Q: A phenylalanine on a helix of the Drosophila melanogaster Frizzled-3 FZ domain meets the first helix of a 63-residue minibinder. How should I read mutations in that binder?

Target: PNGLQCQPIAVSACQGLGYNMTALPNLAGHTNQLEAELQIAKLVPLIESGCSRRARFLLCSSLFPLCTPDVPRPVAACKLLCETVRGECMENAPPELMELWPSFLNCDGLPQPEKHELCMQI

Starting binder: SKAKQREDADFVAEFLLQIAEDLIGKGMTVKEFVAFIERLQRQGVLTKLAVEAAKEKVAKRFN

The two are predicted to dock like this:
Amino acid sequence: PNGLQCQPIAVSACQGLGYNMTALPNLAGHTNQLEAELQIAKLVPLIESGCSRRARFLLCSSLFPLCTPDVPRPVAACKLLCETVRGECMENAPPELMELWPSFLNCDGLPQPEKHELCMQI
Amino acid sequence: SKAKQREDADFVAEFLLQIAEDLIGKGMTVKEFVAFIERLQRQGVLTKLAVEAAKEKVAKRFN
């Protein structure tokens, strides 16, 4: 209907999120899952640092937003989830971890439920 | 790990609860909402873990 075609998440680092289907382009503008895989690989040190137990979900759902035919656009994380993870990971992080925050992910640009926008949050 | 998958599924379940609060507030029944998310599970969109967590939250919230 909208040219949106749901596909299974093929990248193992982002499986097990509670949903299995995603669509491209994602929040980073990637047009294939290989691009998203390379991006998530750069973010593994941030995820594995343990700075936020929500980091993997935020980063994976931003690169692999939930896709269902019942919703015209893919569903990604809400602003509050992004802000929470950024605060948890950046506030006391060593400088090399601080540099890992992905440039494509601007929390201020993410949807908010109070604006009646569909998104995944805490 | 299973603990991590449950944690992630709970994020999806909280999202589904927020959708339920909106839709049920507009007149959808709890049974209709549950049927909707179970359909998404059958279609491979949602995992069983996420749907079961969402059903527990909806039952607690709207019972």

A: The structures are computed rather than measured, so every effect on binding drawn from them is a prediction too.

Q: What do Q5T and D8Y do in helix 1?

A: Q5 grazes target G16, while D8 lies against L17 and that phenylalanine, F57, and forms a salt bridge with R56. The pair is predicted to be harmless but no help, so the start remains the baseline. Y8 contacts the same residues and hydrogen-bonds to the target's R53 backbone, perhaps offsetting the lost bridge.

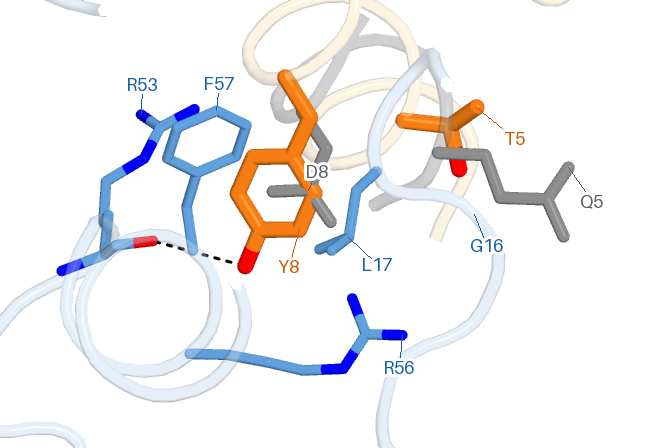
D8Y and Q5T, old side chains gray and new ones orange, with target G16, R53, R56 and F57 in blue. Throughout, dashed lines are the polar contacts of just the one model drawn; the description keeps to bonds found in a majority of the models.

Q: And D8N with V45I?

A: D8 pairs with target R56; V45, in a binder loop, touches target T68 and bonds backbone to backbone with N20. This design comes out behind in the prediction and is dropped. N8 trades the salt bridge for a hydrogen bond to the target's G16 backbone, and I45 adds target M21. These contacts don't clearly explain the setback.

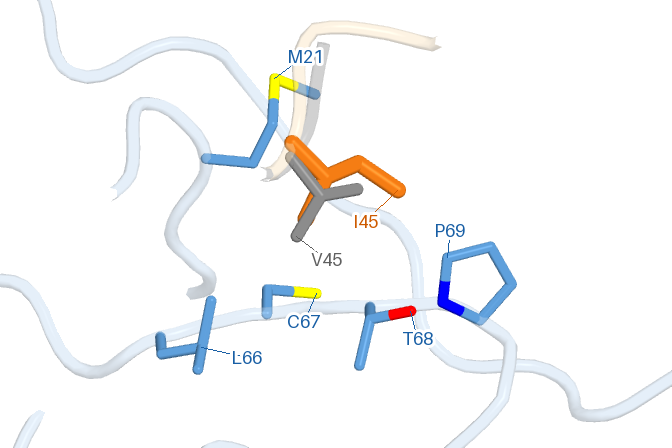
V45I beside target M21 and T68.

Q: What about E14N and D22K?

A: Both sit on helix 1, where E14 brushes target Q121 and D22 has no lasting partner. Together they are expected to enhance affinity greatly, and become the baseline. N14 rests against Q121 and hydrogen-bonds to its backbone, while K22 just reaches target H116. Binder F11 and Q18 also gain bonds to the target backbone, at Q121 and C119. The helix may sit better along this target loop, though neither mutation can be credited alone.

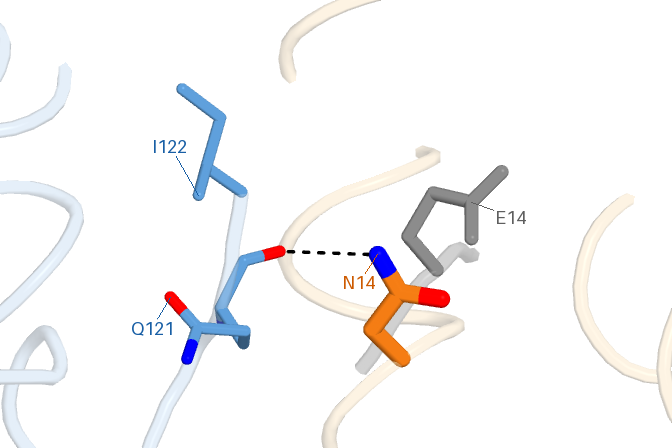
E14N with target Q121 and I122.

Q: How do K4Q and F11K fare?

A: K4 skims target R53; F11, further along helix 1, nestles among target R54, F57, L81, Q121 and I122. The pair is predicted to be damaging and is not kept. Q4 bonds to the R53 backbone, but K11 brings positive charge close to R54, probably a poor exchange for a hydrophobic ring.

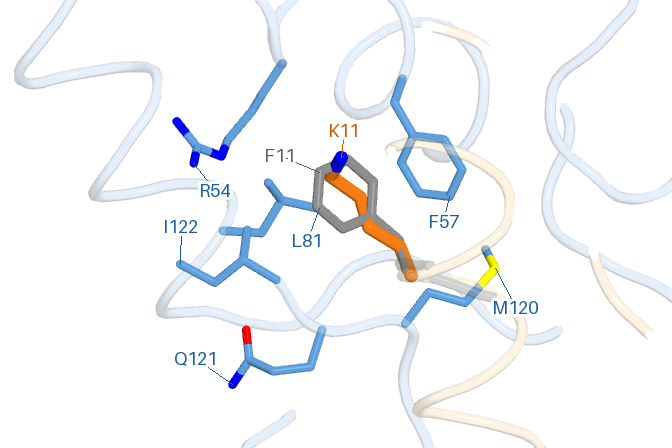
F11K amid target R54, F57, L81 and I122.

Q: What does V45I do alone?

A: In this baseline, V45 touches target M21 and holds its backbone bond to N20. Isoleucine comes out slightly ahead in the prediction and is carried forward. It keeps both contacts and adds target T68, so its extra carbon plausibly fills a little space.

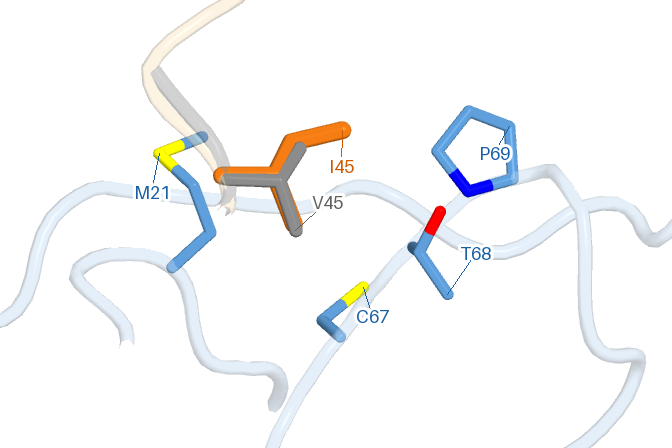
V45I near target M21, T68 and P69.

Q: And E7I with F36I?

A: E7, on helix 1, forms salt bridges with target R53 and R54; F36, on helix 2, leans on target D70. The mutations are expected to reduce affinity, so the baseline stands. I7 touches R53 but cannot pair with its charge, and I36 has no stable contact. Either loss could be responsible.

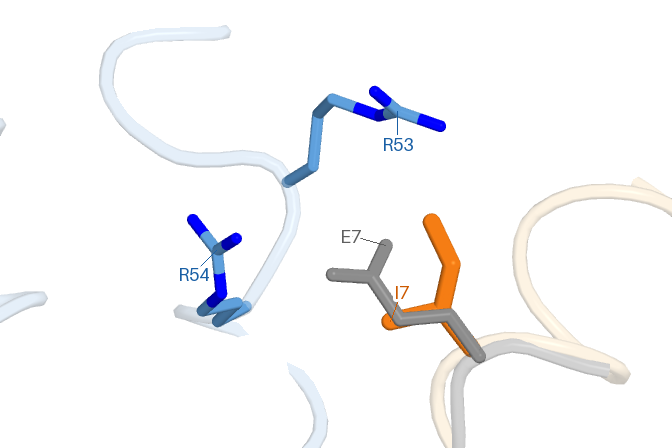
E7I facing target R53 and R54.

Q: What happens with F11H and V12Y?

A: F11 occupies the patch around target F57 and I122, and V12 lies against target G18, Y19 and F57. This design is predicted to be severely harmful and is discarded. No reliable bound arrangement emerges, leaving no new contacts to read. Histidine may be too polar, or tyrosine too bulky so near the target backbone.

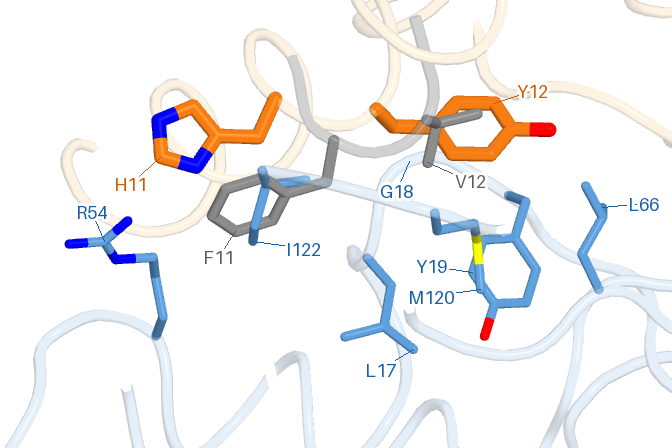
V12Y and F11H with target G18, Y19, R54 and I122.

Q: And F11L by itself?

A: Besides filling that patch, F11 shares a backbone hydrogen bond with target Q121. Leucine is predicted to be tolerated, though the baseline keeps F11. L11 loses that bond and target L81 but retains R54, F57, Q121 and I122, suggesting that a sizeable hydrophobic side chain suffices without a ring.

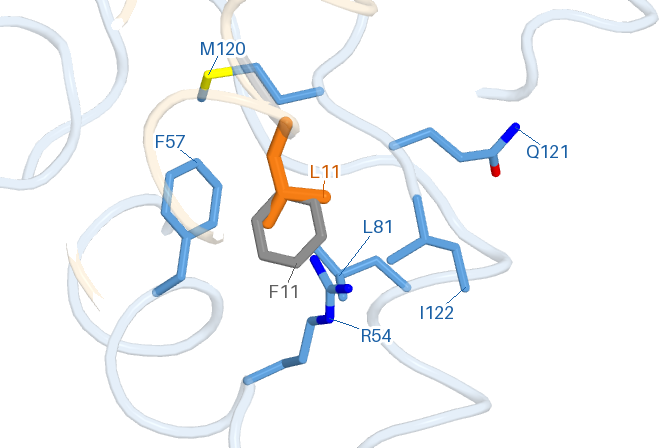
F11L among target R54, F57, L81 and Q121.

Q: What does Q5L do?

A: Q5 only grazes target G16. The design comes out level in the prediction and is not adopted. L5 settles against G16, while binder R39 loses its salt bridge with target D70. Position 5 seems too peripheral to matter much.

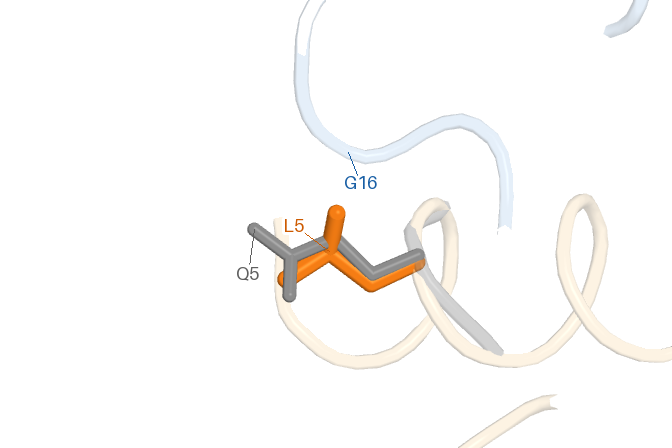
Q5L next to target G16.

Q: How about D8N with L46V?

A: D8 still pairs with target R56, and the binder's loop residue L46 lightly touches target G18, Y19, N20 and L66. The combination is predicted to be slightly advantageous and becomes the baseline. N8 again swaps the bridge for the G16 backbone, and V46 remains marginal. Since D8N earlier belonged to a design that fell behind, its effect may depend on context, or L46V may supply the gain.

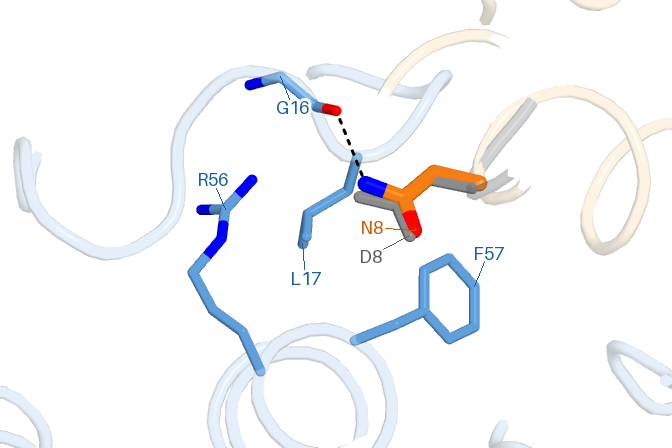
D8N with target G16, L17, R56 and F57.

Q: And F11L with K22R?

A: F11 now also reaches target M120, while K22 lies on target L118 and bonds to the H116 backbone. Affinity is expected to stay about the same, and the baseline holds. R22 reproduces the lysine's contacts, as another long, positive side chain might. L11 keeps only target F57 and I122, apparently enough here.

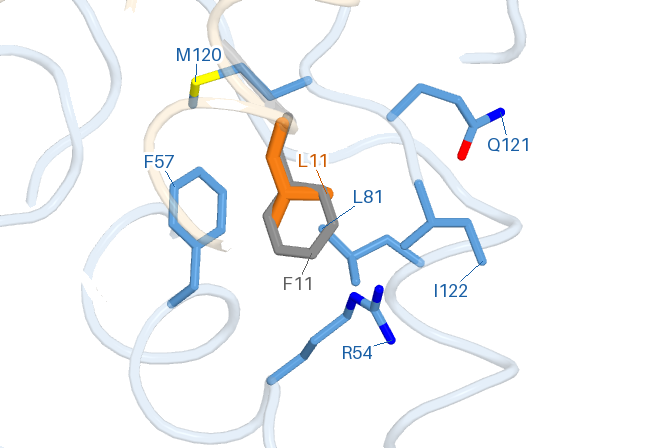
F11L beside target F57, M120 and I122.

Q: What about E7Q and V46S?

A: E7 bridges target R53 and R54, and V46 brushes target G18, Y19 and L66. The prediction puts this design far behind, and it is set aside. Its placement on the target is uncertain. Glutamine removes a complementary charge and serine might unsettle the binder's loop, but both explanations are conjecture.

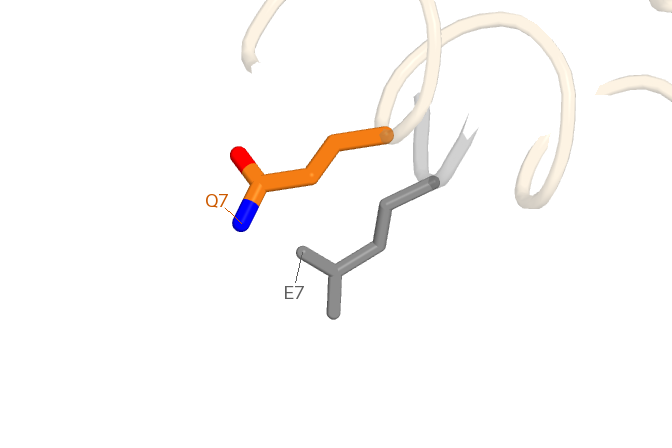
E7Q, with the old binder laid onto the new pose and no target residue near enough to draw.

Q: How do N8W and N14I compare with the baseline?

A: Both asparagines hydrogen-bond to the target backbone, N8 at G16 and N14 at Q121. Replacing them is predicted to be harmful, so they stay. W8 makes the same contacts as the earlier, tolerated tyrosine, whereas I14 touches Q121 without bonding. That points toward position 14, although tryptophan's bulk could also contribute.

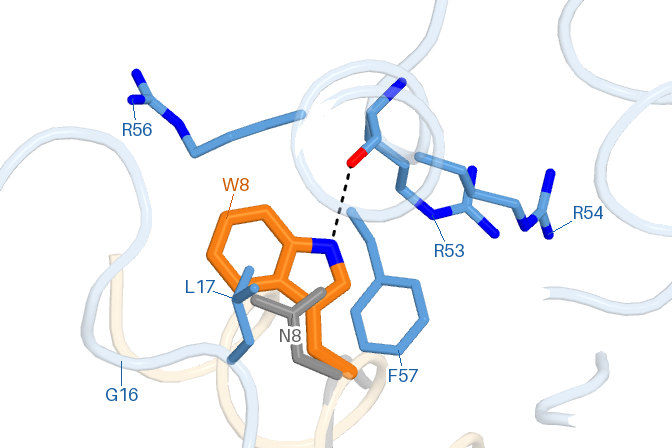
N8W near target G16, R53, R56 and F57.

Q: And N8D with L23F?

A: N8 bonds to target G16; L23, on helix 1, has no consistent target contact. The pair is expected to reduce affinity and is rejected. D8 regains target R56 but gives up G16, F23 stays off the interface, and binder E7 loses its bridge to target R54. The cost could lie in those lost interactions or in how F23 fits within the binder.

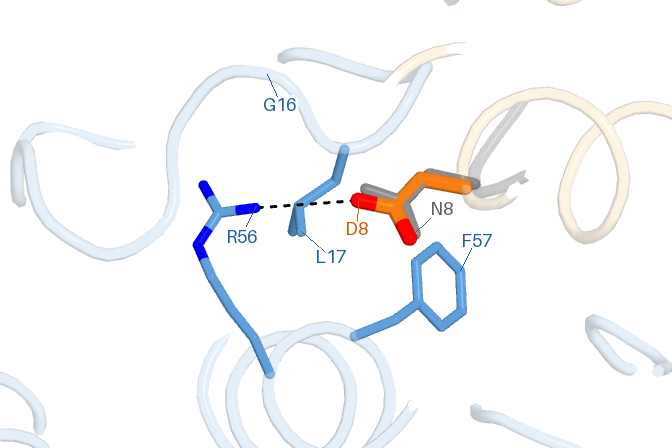
N8D beside target G16, L17 and R56.

Q: What do E7Y and F11S do?

A: E7 pairs with target R53 and R54, next to the patch F11 fills. This design comes out behind in the prediction, leaving the baseline unchanged. Y7 hydrogen-bonds to R53 without the salt bridges, and S11 bonds to the target's Q121 backbone but lies against only F57 and M120. New hydrogen bonds probably cannot repay the lost charge pairing and hydrophobic burial.

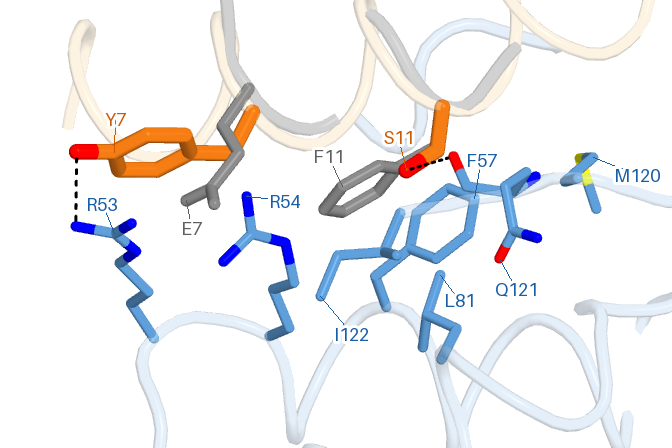
F11S and E7Y with target R53, R54, F57 and Q121.

Q: Which design ranks highest overall?

A: The one carrying D8N, E14N, D22K, V45I and L46V, which has a confidently modelled interface and comes out far ahead of the start in the prediction.

Its sequence: SKAKQRENADFVANFLLQIAEKLIGKGMTVKEFVAFIERLQRQGIVTKLAVEAAKEKVAKRFN

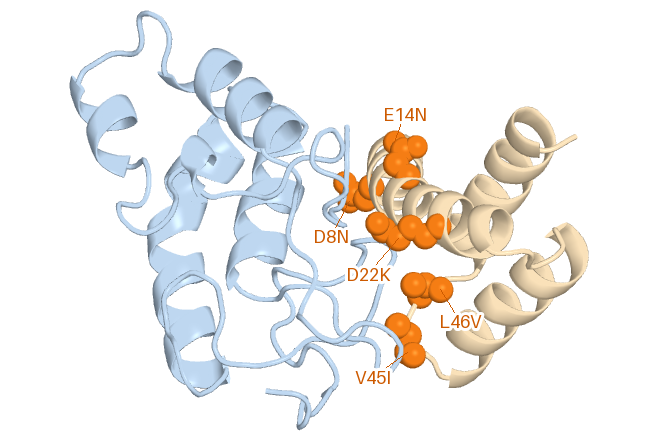
The whole final complex, target pale blue and binder pale orange, with side chains that differ from the start as orange spheres.

Q: So what does this target want from a binder?

A: The predictions favor a helix with a sizeable hydrophobic residue at 11, phenylalanine or leucine, against target F57 and I122, and glutamate at 7 facing target R53 and R54. They favor asparagine at 14 together with lysine or arginine at 22, bonding to the target backbone at Q121 and H116. In the binder's loop, isoleucine at 45 has a slight, possibly context-dependent edge beside target M21 and T68. Position 8 accepts some variety, with asparagine in the best design. Binder V12, F15, Q18, I19, F36, R39 and T47 complete the interface, though none is varied alone.

The predictions disfavor lysine, histidine or serine at 11, loss of the charge at 7, tyrosine at 12 and isoleucine at 14. Each of those cautions rests on paired mutations, so the individual blame remains an inference.